The target is a bacterial mRNA-degrading endonuclease.

Target sequence: MVNKNNSKATAKTKKYIPEKGDFIWVEFNPTKGHEQSGYRPAIVITPYENNSVTGLAVVCPITSKVKKYIFEVAFNSTEISGAILVDQLRSIDIKNRKIKFIEKASNKTIADTVGKALALIGS

Starting minibinder sequence: MTEENIKKSVKLFIKKYPKYEKEFEEFKEKIIKNPNEKTEKALEILILLYAIGSEEGFIKALKKFLS

Predicted complex (target, then binder):
């Protein structure tokens, strides 16, 4: 009987689709040249259903330099810590970007991030 | 953000809230015709509200953009 575990029977490369609450490494600004290199951390705030259907995920970048700015969400997790920059939220085309999963954010961090994103459109 | 992504997102919006189809079509046209930082942010926020927000909050944000 094949069940929910059929994905682990296929050991080939699986396409990761980000989902709400994932901390990820993502290439934010893949401009040609040398202005930016490597991955930056971010939190995914749109759910799997949106991301998989549209090919577009909304993320907020993360910085290690906490400034206690009103649209920062400070957090301290197992693999990463810092501040989520909610006013810098970006859509990313997940087909054309390198994305690597880090860990799941806490429910509190997710709720705080979403709440500040909603405040941006209320102002 | 591509025109294909925008069209797919708006299709989801209309499916969830069909009585606002005309507003969603207007939103789509404005975004496609004038892509900039503000229109990209508006789409990004509406995607989030579609997924986890209330109908009231979503429609308020949509109408604020169109006003």

Nothing here has been tested at the bench: every structure and every change in binding is a computer prediction.

## Design 1: Leu12→Met

We begin in the binder's first helix, where Leu12 rests against the target's Val53 and Thr54, and try Leu12→Met. This design is predicted to bind more weakly than the starting one, which remains the current lead. The model cannot place it reliably on the target. Methionine is also hydrophobic, but longer and more flexible, so perhaps this patch prefers leucine's compact shape.

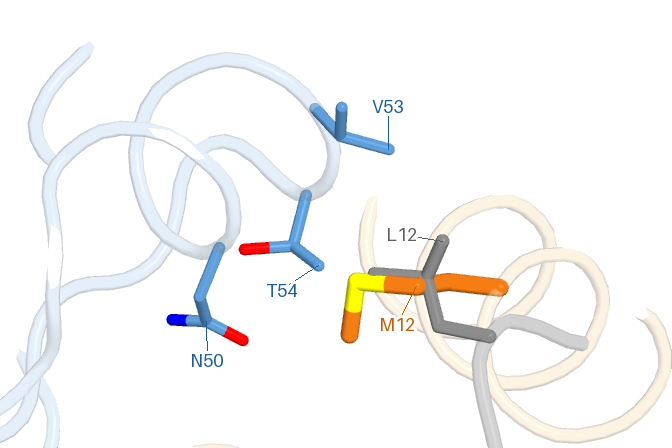
Leu12→Met beside the target's Val53 and Thr54, with the old side chain gray, the new one orange and target residues blue. Here and below, any dashes link polar atoms that lie close in one sampled model; the description keeps to bonds found in a majority of the models.

## Design 2: Glu44→Phe

Over in the third helix, Glu44 lies against the target's Arg90 and Ser91 and hydrogen-bonds to Ser91, backbone included. With Glu44→Phe, predicted binding is weaker, and no dependable pose emerges. A phenyl ring cannot make those hydrogen bonds, and it may be too bulky to sit against this strand.

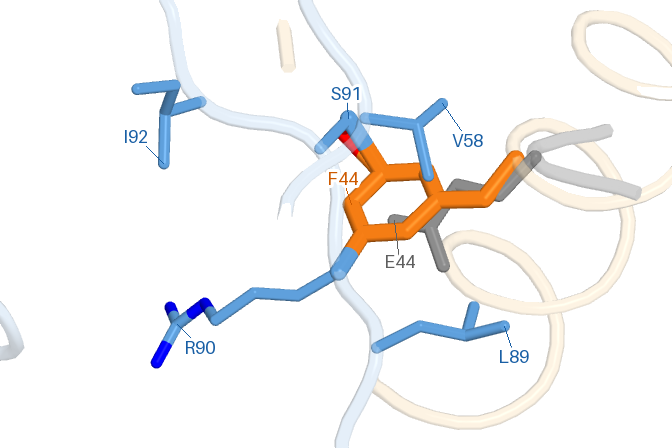
Glu44→Phe with the target's Val58, Leu89, Arg90 and Ser91.

## Design 3: Lys64→Leu

Lys64, in the fourth helix, only grazes the target's Ser123. Lys64→Leu exchanges its charge for a hydrophobic side chain, and the design is predicted to bind more weakly. Its position on the target is uncertain, and so faint an original contact does not explain the loss.

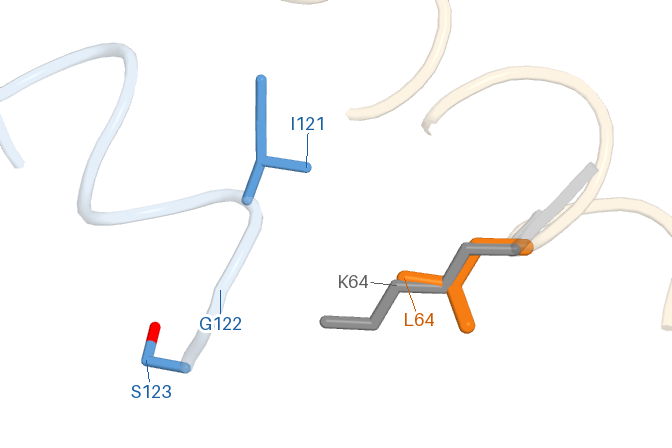
Lys64→Leu near the target's Ile121, Gly122 and Ser123.

## Design 4: Ala51→Glu

Next comes Ala51→Glu, where the third helix meets the target's Pro47. Weaker binding is predicted, with no trustworthy structure of the complex. The negative charge may be the trouble, since proline offers it no partner and the target's own Glu49 is nearby.

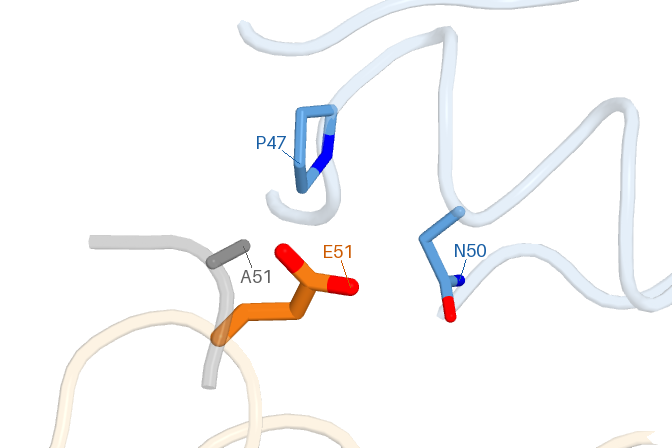
Ala51→Glu with the target's Pro47 and Asn50.

## Design 5: Ile52→Leu

One residue along, Ile52 sits against Val114 in a target helix. Ile52→Leu merely moves a branch of the side chain, yet the design is predicted to bind more weakly. The pose is unresolved; possibly leucine disturbs the fit without adding useful reach or a polar group.

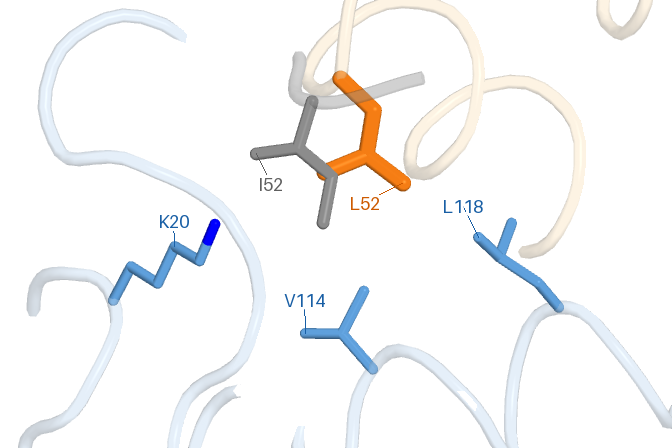
Ile52→Leu among the target's Lys20, Val114 and Leu118.

## Design 6: Lys41→Glu

Lys41, also in the third helix, brushes the target's Asp87. Reversing its charge with Lys41→Glu weakens predicted binding and leaves the docking in doubt. A plausible reason is that a mild attraction to the aspartate becomes a repulsion.

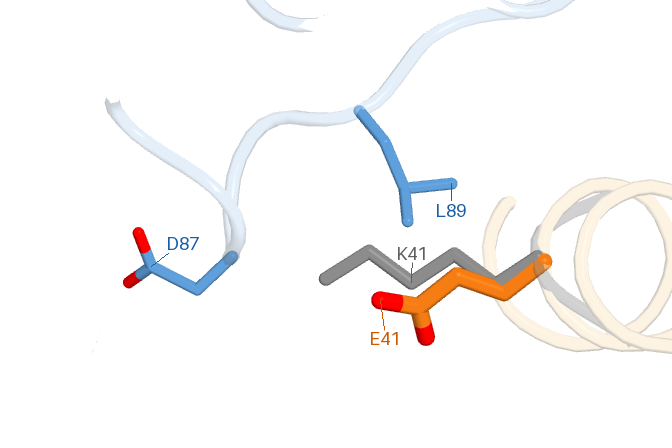
Lys41→Glu, laid onto the earlier design's pose, near the target's Asp87 and Leu89.

## Design 7: Asn5→Tyr

Back in the first helix, Asn5 hydrogen-bonds to the backbone of the target's Thr54 and leans on Leu56. The replacement Asn5→Tyr is predicted to bind more weakly, and the model settles on no clear arrangement. Tyrosine's hydroxyl lies much farther out than asparagine's amide, so the backbone hydrogen bond is probably lost.

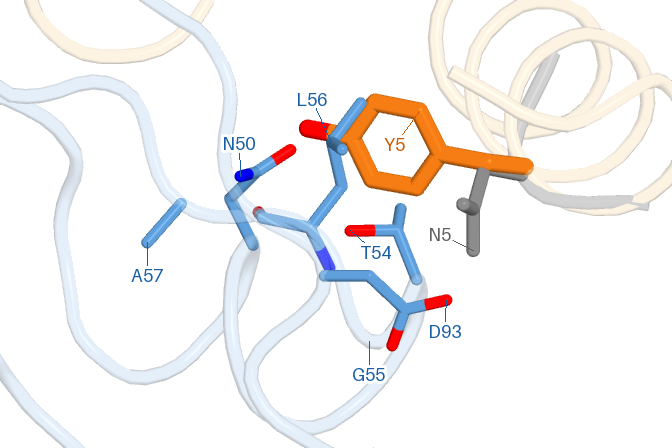
Asn5→Tyr, laid onto the earlier design's pose, with the target's Thr54, Gly55 and Leu56.

## Design 8: Ser9→Val

A helical turn away, Ser9 makes only glancing contact with the target's Thr54. For Ser9→Val the prediction is weaker binding, so the starting design is still the current lead. There is no reliable pose to inspect, but valine's branched side chain could crowd this spot or make the helix less stable.

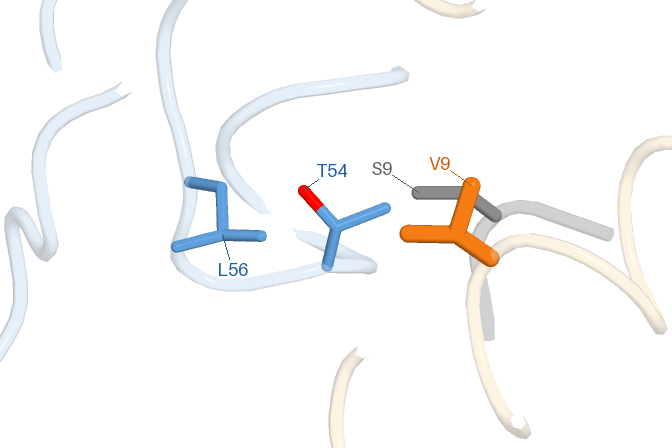
Ser9→Val beside the target's Thr54 and Leu56.

## Design 9: Glu44→Gly

Now take Glu44→Gly, which removes the side chain that lies against the target's Arg90 and Ser91 and hydrogen-bonds to the serine. This design is predicted to bind more tightly, and it becomes the current lead.

Gly44 only skims the target's Val58, Leu89 and Ser91. Those contacts do not explain the gain, especially as glycine usually destabilizes a helix. Perhaps the empty space lets the helix settle differently, something phenylalanine would not allow.

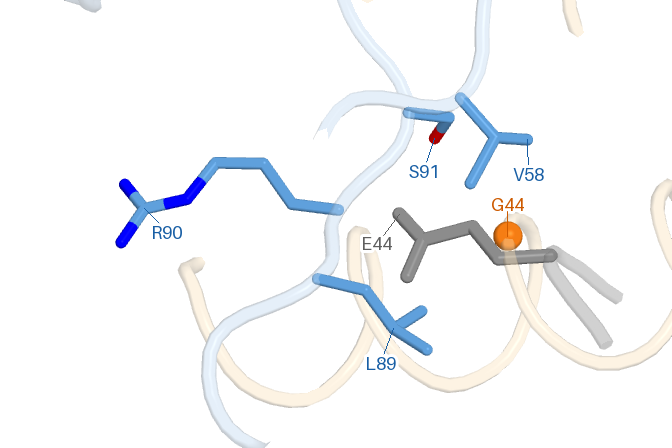
Glu44→Gly facing the target's Val58, Leu89, Arg90 and Ser91.

## Design 10: Asn5→Val

Working from the Gly44 design, we try Asn5→Val, at the residue that bonds to the backbone of the target's Thr54 and touches Leu56. It is predicted to bind much more weakly and cannot be placed with confidence. Valine is close to asparagine in size but has no polar group, which points to the hydrogen bond as the missing piece.

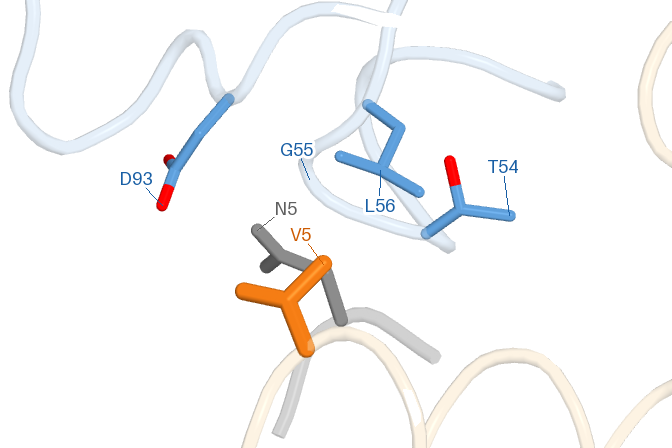
Asn5→Val with the target's Thr54, Gly55 and Leu56.

## Design 11: Leu43→Arg

Leu43, in the third helix, lightly touches the target's Leu56 and Ser91. After Leu43→Arg, the design is predicted to bind more weakly, and its pose is unclear. A long, charged side chain may suit the neighborhood of Leu56 poorly, or the leucine may help hold the binder's own fold together.

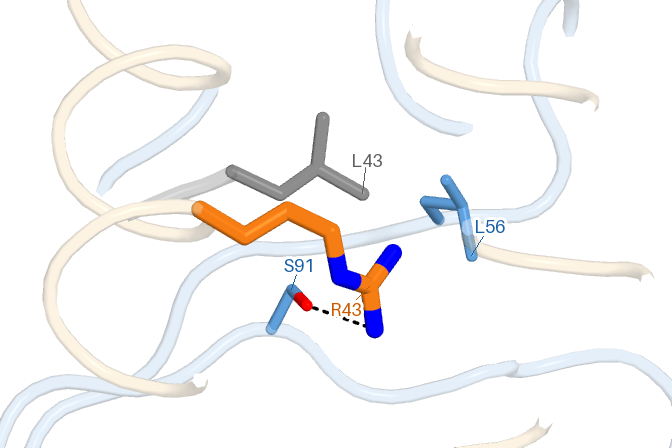
Leu43→Arg near the target's Leu56 and Ser91.

## Design 12: Gly44→Arg

Gly44 has just a light touch on the target's Val58, Leu89 and Ser91. With Gly44→Arg, predicted binding is far weaker, and no convincing complex forms in the model. Arginine probably brings too much bulk, as phenylalanine may have, and adds a positive charge near the target's Arg90.

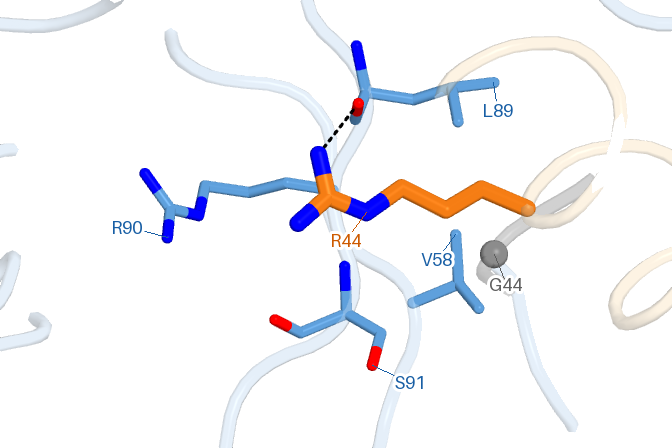
Gly44→Arg with the target's Val58, Leu89, Arg90 and Ser91.

## Design 13: Glu40→Arg

A turn earlier in the same helix, Glu40 uses its backbone to hydrogen-bond with the target's Ser91, including that residue's backbone. Glu40→Arg is predicted to bind about as tightly as the current lead, which we keep. The backbone-to-backbone bond disappears, but Arg40's backbone still bonds to Ser91. Because this contact comes from the main chain, the side chain may matter little.

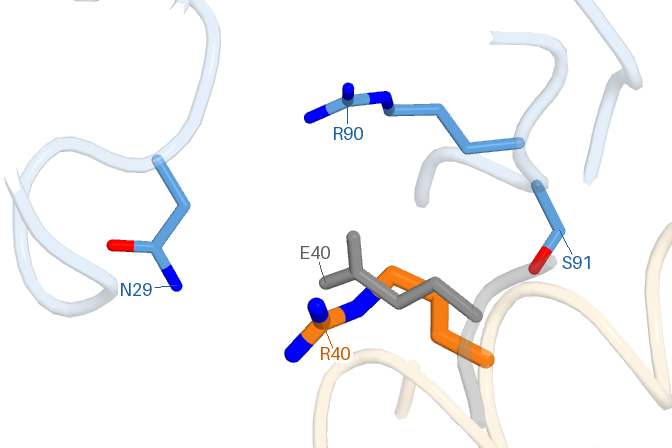
Glu40→Arg near the target's Asn29, Arg90 and Ser91.

## Design 14: Ala51→Arg

We return to Ala51, resting on the target's Pro47, for Ala51→Arg. Predicted binding is essentially unchanged, and the alanine stays.

Arg51 keeps the Pro47 contact and reaches the target's Asn50, while the binder's Leu48 picks up the target's Val58 and Ile121. These additions bring no clear benefit. Still, a long side chain fits, which suggests that glutamate's problem here was charge more than size.

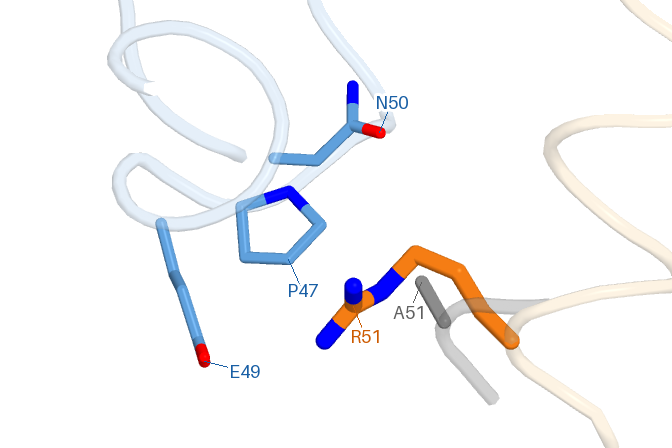
Ala51→Arg with the target's Pro47, Glu49 and Asn50.

## Design 15: Glu40→Lys

Glu40→Lys revisits the residue whose backbone bonds to the target's Ser91. The design is predicted to bind neither more tightly nor more weakly to any real degree, so the current lead stands. Like arginine, Lys40 loses the backbone-to-backbone bond while its backbone still holds Ser91. Its charge comes close to the target's Arg90, apparently at little cost, perhaps because a flexible lysine can stay solvated.

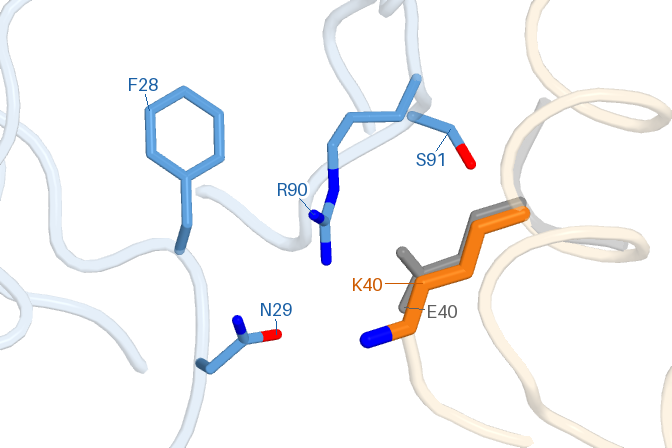
Glu40→Lys near the target's Phe28, Asn29, Arg90 and Ser91.

## Design 16: Asn5→Ile

Asn5→Ile puts a hydrophobic side chain where the amide meets the target's Thr54 backbone and Leu56. Much weaker binding is predicted, again without a dependable pose. Tyrosine, valine and isoleucine have all fared worse than asparagine, so hydrophobic contact with Leu56 seems no substitute for a well-placed hydrogen bond.

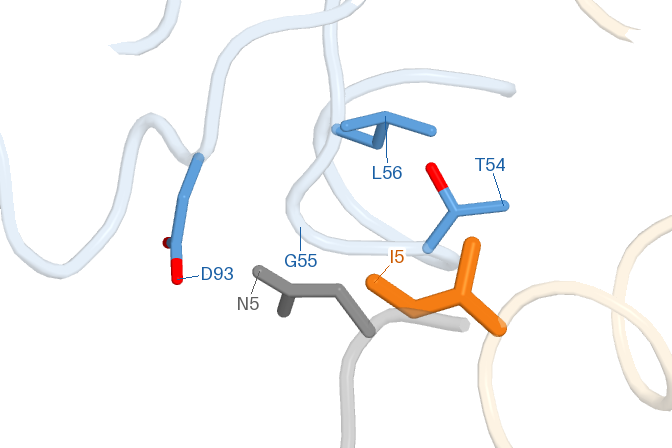
Asn5→Ile with the target's Thr54, Gly55 and Leu56.

## Design 17: Ile52→Tyr

In the current lead, Ile52 only just reaches the target's Val114 and Leu118. The replacement Ile52→Tyr is predicted to bind much more tightly, and this design, carrying Gly44 and Tyr52, takes over as the current lead.

Tyr52 nestles against the target's Lys20, Val114 and Leu118 and hydrogen-bonds to the backbone of the target's Ile45. Elsewhere, the binder's Leu48 gains contact with the target's Val58 and Leu89, and the binder's Glu40 forms a salt bridge with Arg90. The likely explanation is that the ring fills space that isoleucine and leucine leave open, while the hydroxyl finds a polar partner at the far end.

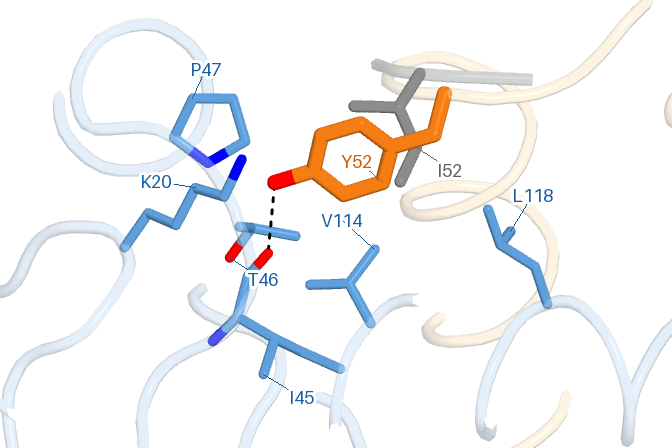
Ile52→Tyr among the target's Lys20, Ile45, Val114 and Leu118.

## Design 18: Gly44→Glu

With Tyr52 in place, Gly44 still only grazes the target's Val58, Leu89 and Ser91. Gly44→Glu restores the original residue. The design is predicted to bind more tightly and becomes the current lead.

Glu44 again lies against the target's Arg90 and Ser91 and hydrogen-bonds to Ser91, backbone included. The binder's Lys41 gains a hydrogen bond to the backbone of the target's Leu89. In exchange, the binder's Glu37 and Glu40 lose their salt bridges to Arg90, and Glu40 loses its backbone-to-backbone bond with Ser91.

So glycine is favored alongside Ile52, and glutamate alongside Tyr52. Perhaps tyrosine seats the helix so that glutamate's hydrogen bonds pay off. A replacement can be worth retesting once the rest of the design changes.

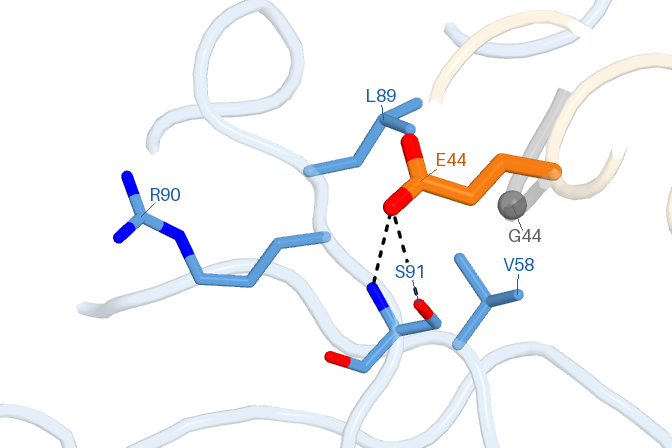
Gly44→Glu with the target's Val58, Leu89, Arg90 and Ser91.

## The design as a whole

That last design is the best overall. It differs from the start only by Ile52→Tyr, yet it is predicted to bind far more tightly, with a confidently modelled interface.

Final sequence: MTEENIKKSVKLFIKKYPKYEKEFEEFKEKIIKNPNEKTEKALEILILLYAYGSEEGFIKALKKFLS

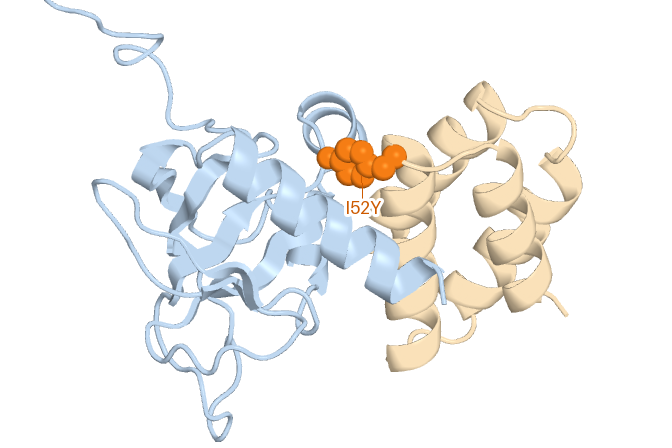
The whole final complex, with the target pale blue, the binder pale orange and the side chain that differs from the start as orange spheres.

## What this target wants

The predictions favor an interface carried by the binder's first and third helices. In the third, they favor tyrosine at position 52, with its ring against the target's Lys20, Val114 and Leu118 and a hydrogen bond to the target's Ile45 backbone. Hydrophobic residues sit alongside: the binder's Leu48 meets the target's Ile45, Val58, Leu89 and Ile121, and the binder's Ile45 and Leu49 also cover Ile121, though none of these binder positions was varied. With Tyr52 present, glutamate is preferred at position 44, bonding to the target's Ser91.

In the first helix, the predictions favor Asn5 for its hydrogen bond to the target's Thr54 backbone, a small serine at position 9, and Leu12 against the target's Val53.

The binder tolerates either charge at position 40, and alanine or arginine at 51. The predictions argue against hydrophobic or aromatic replacements at 5, phenylalanine or arginine at 44, glutamate at 41 or 51, arginine at 43, and leucine at 52 or 64.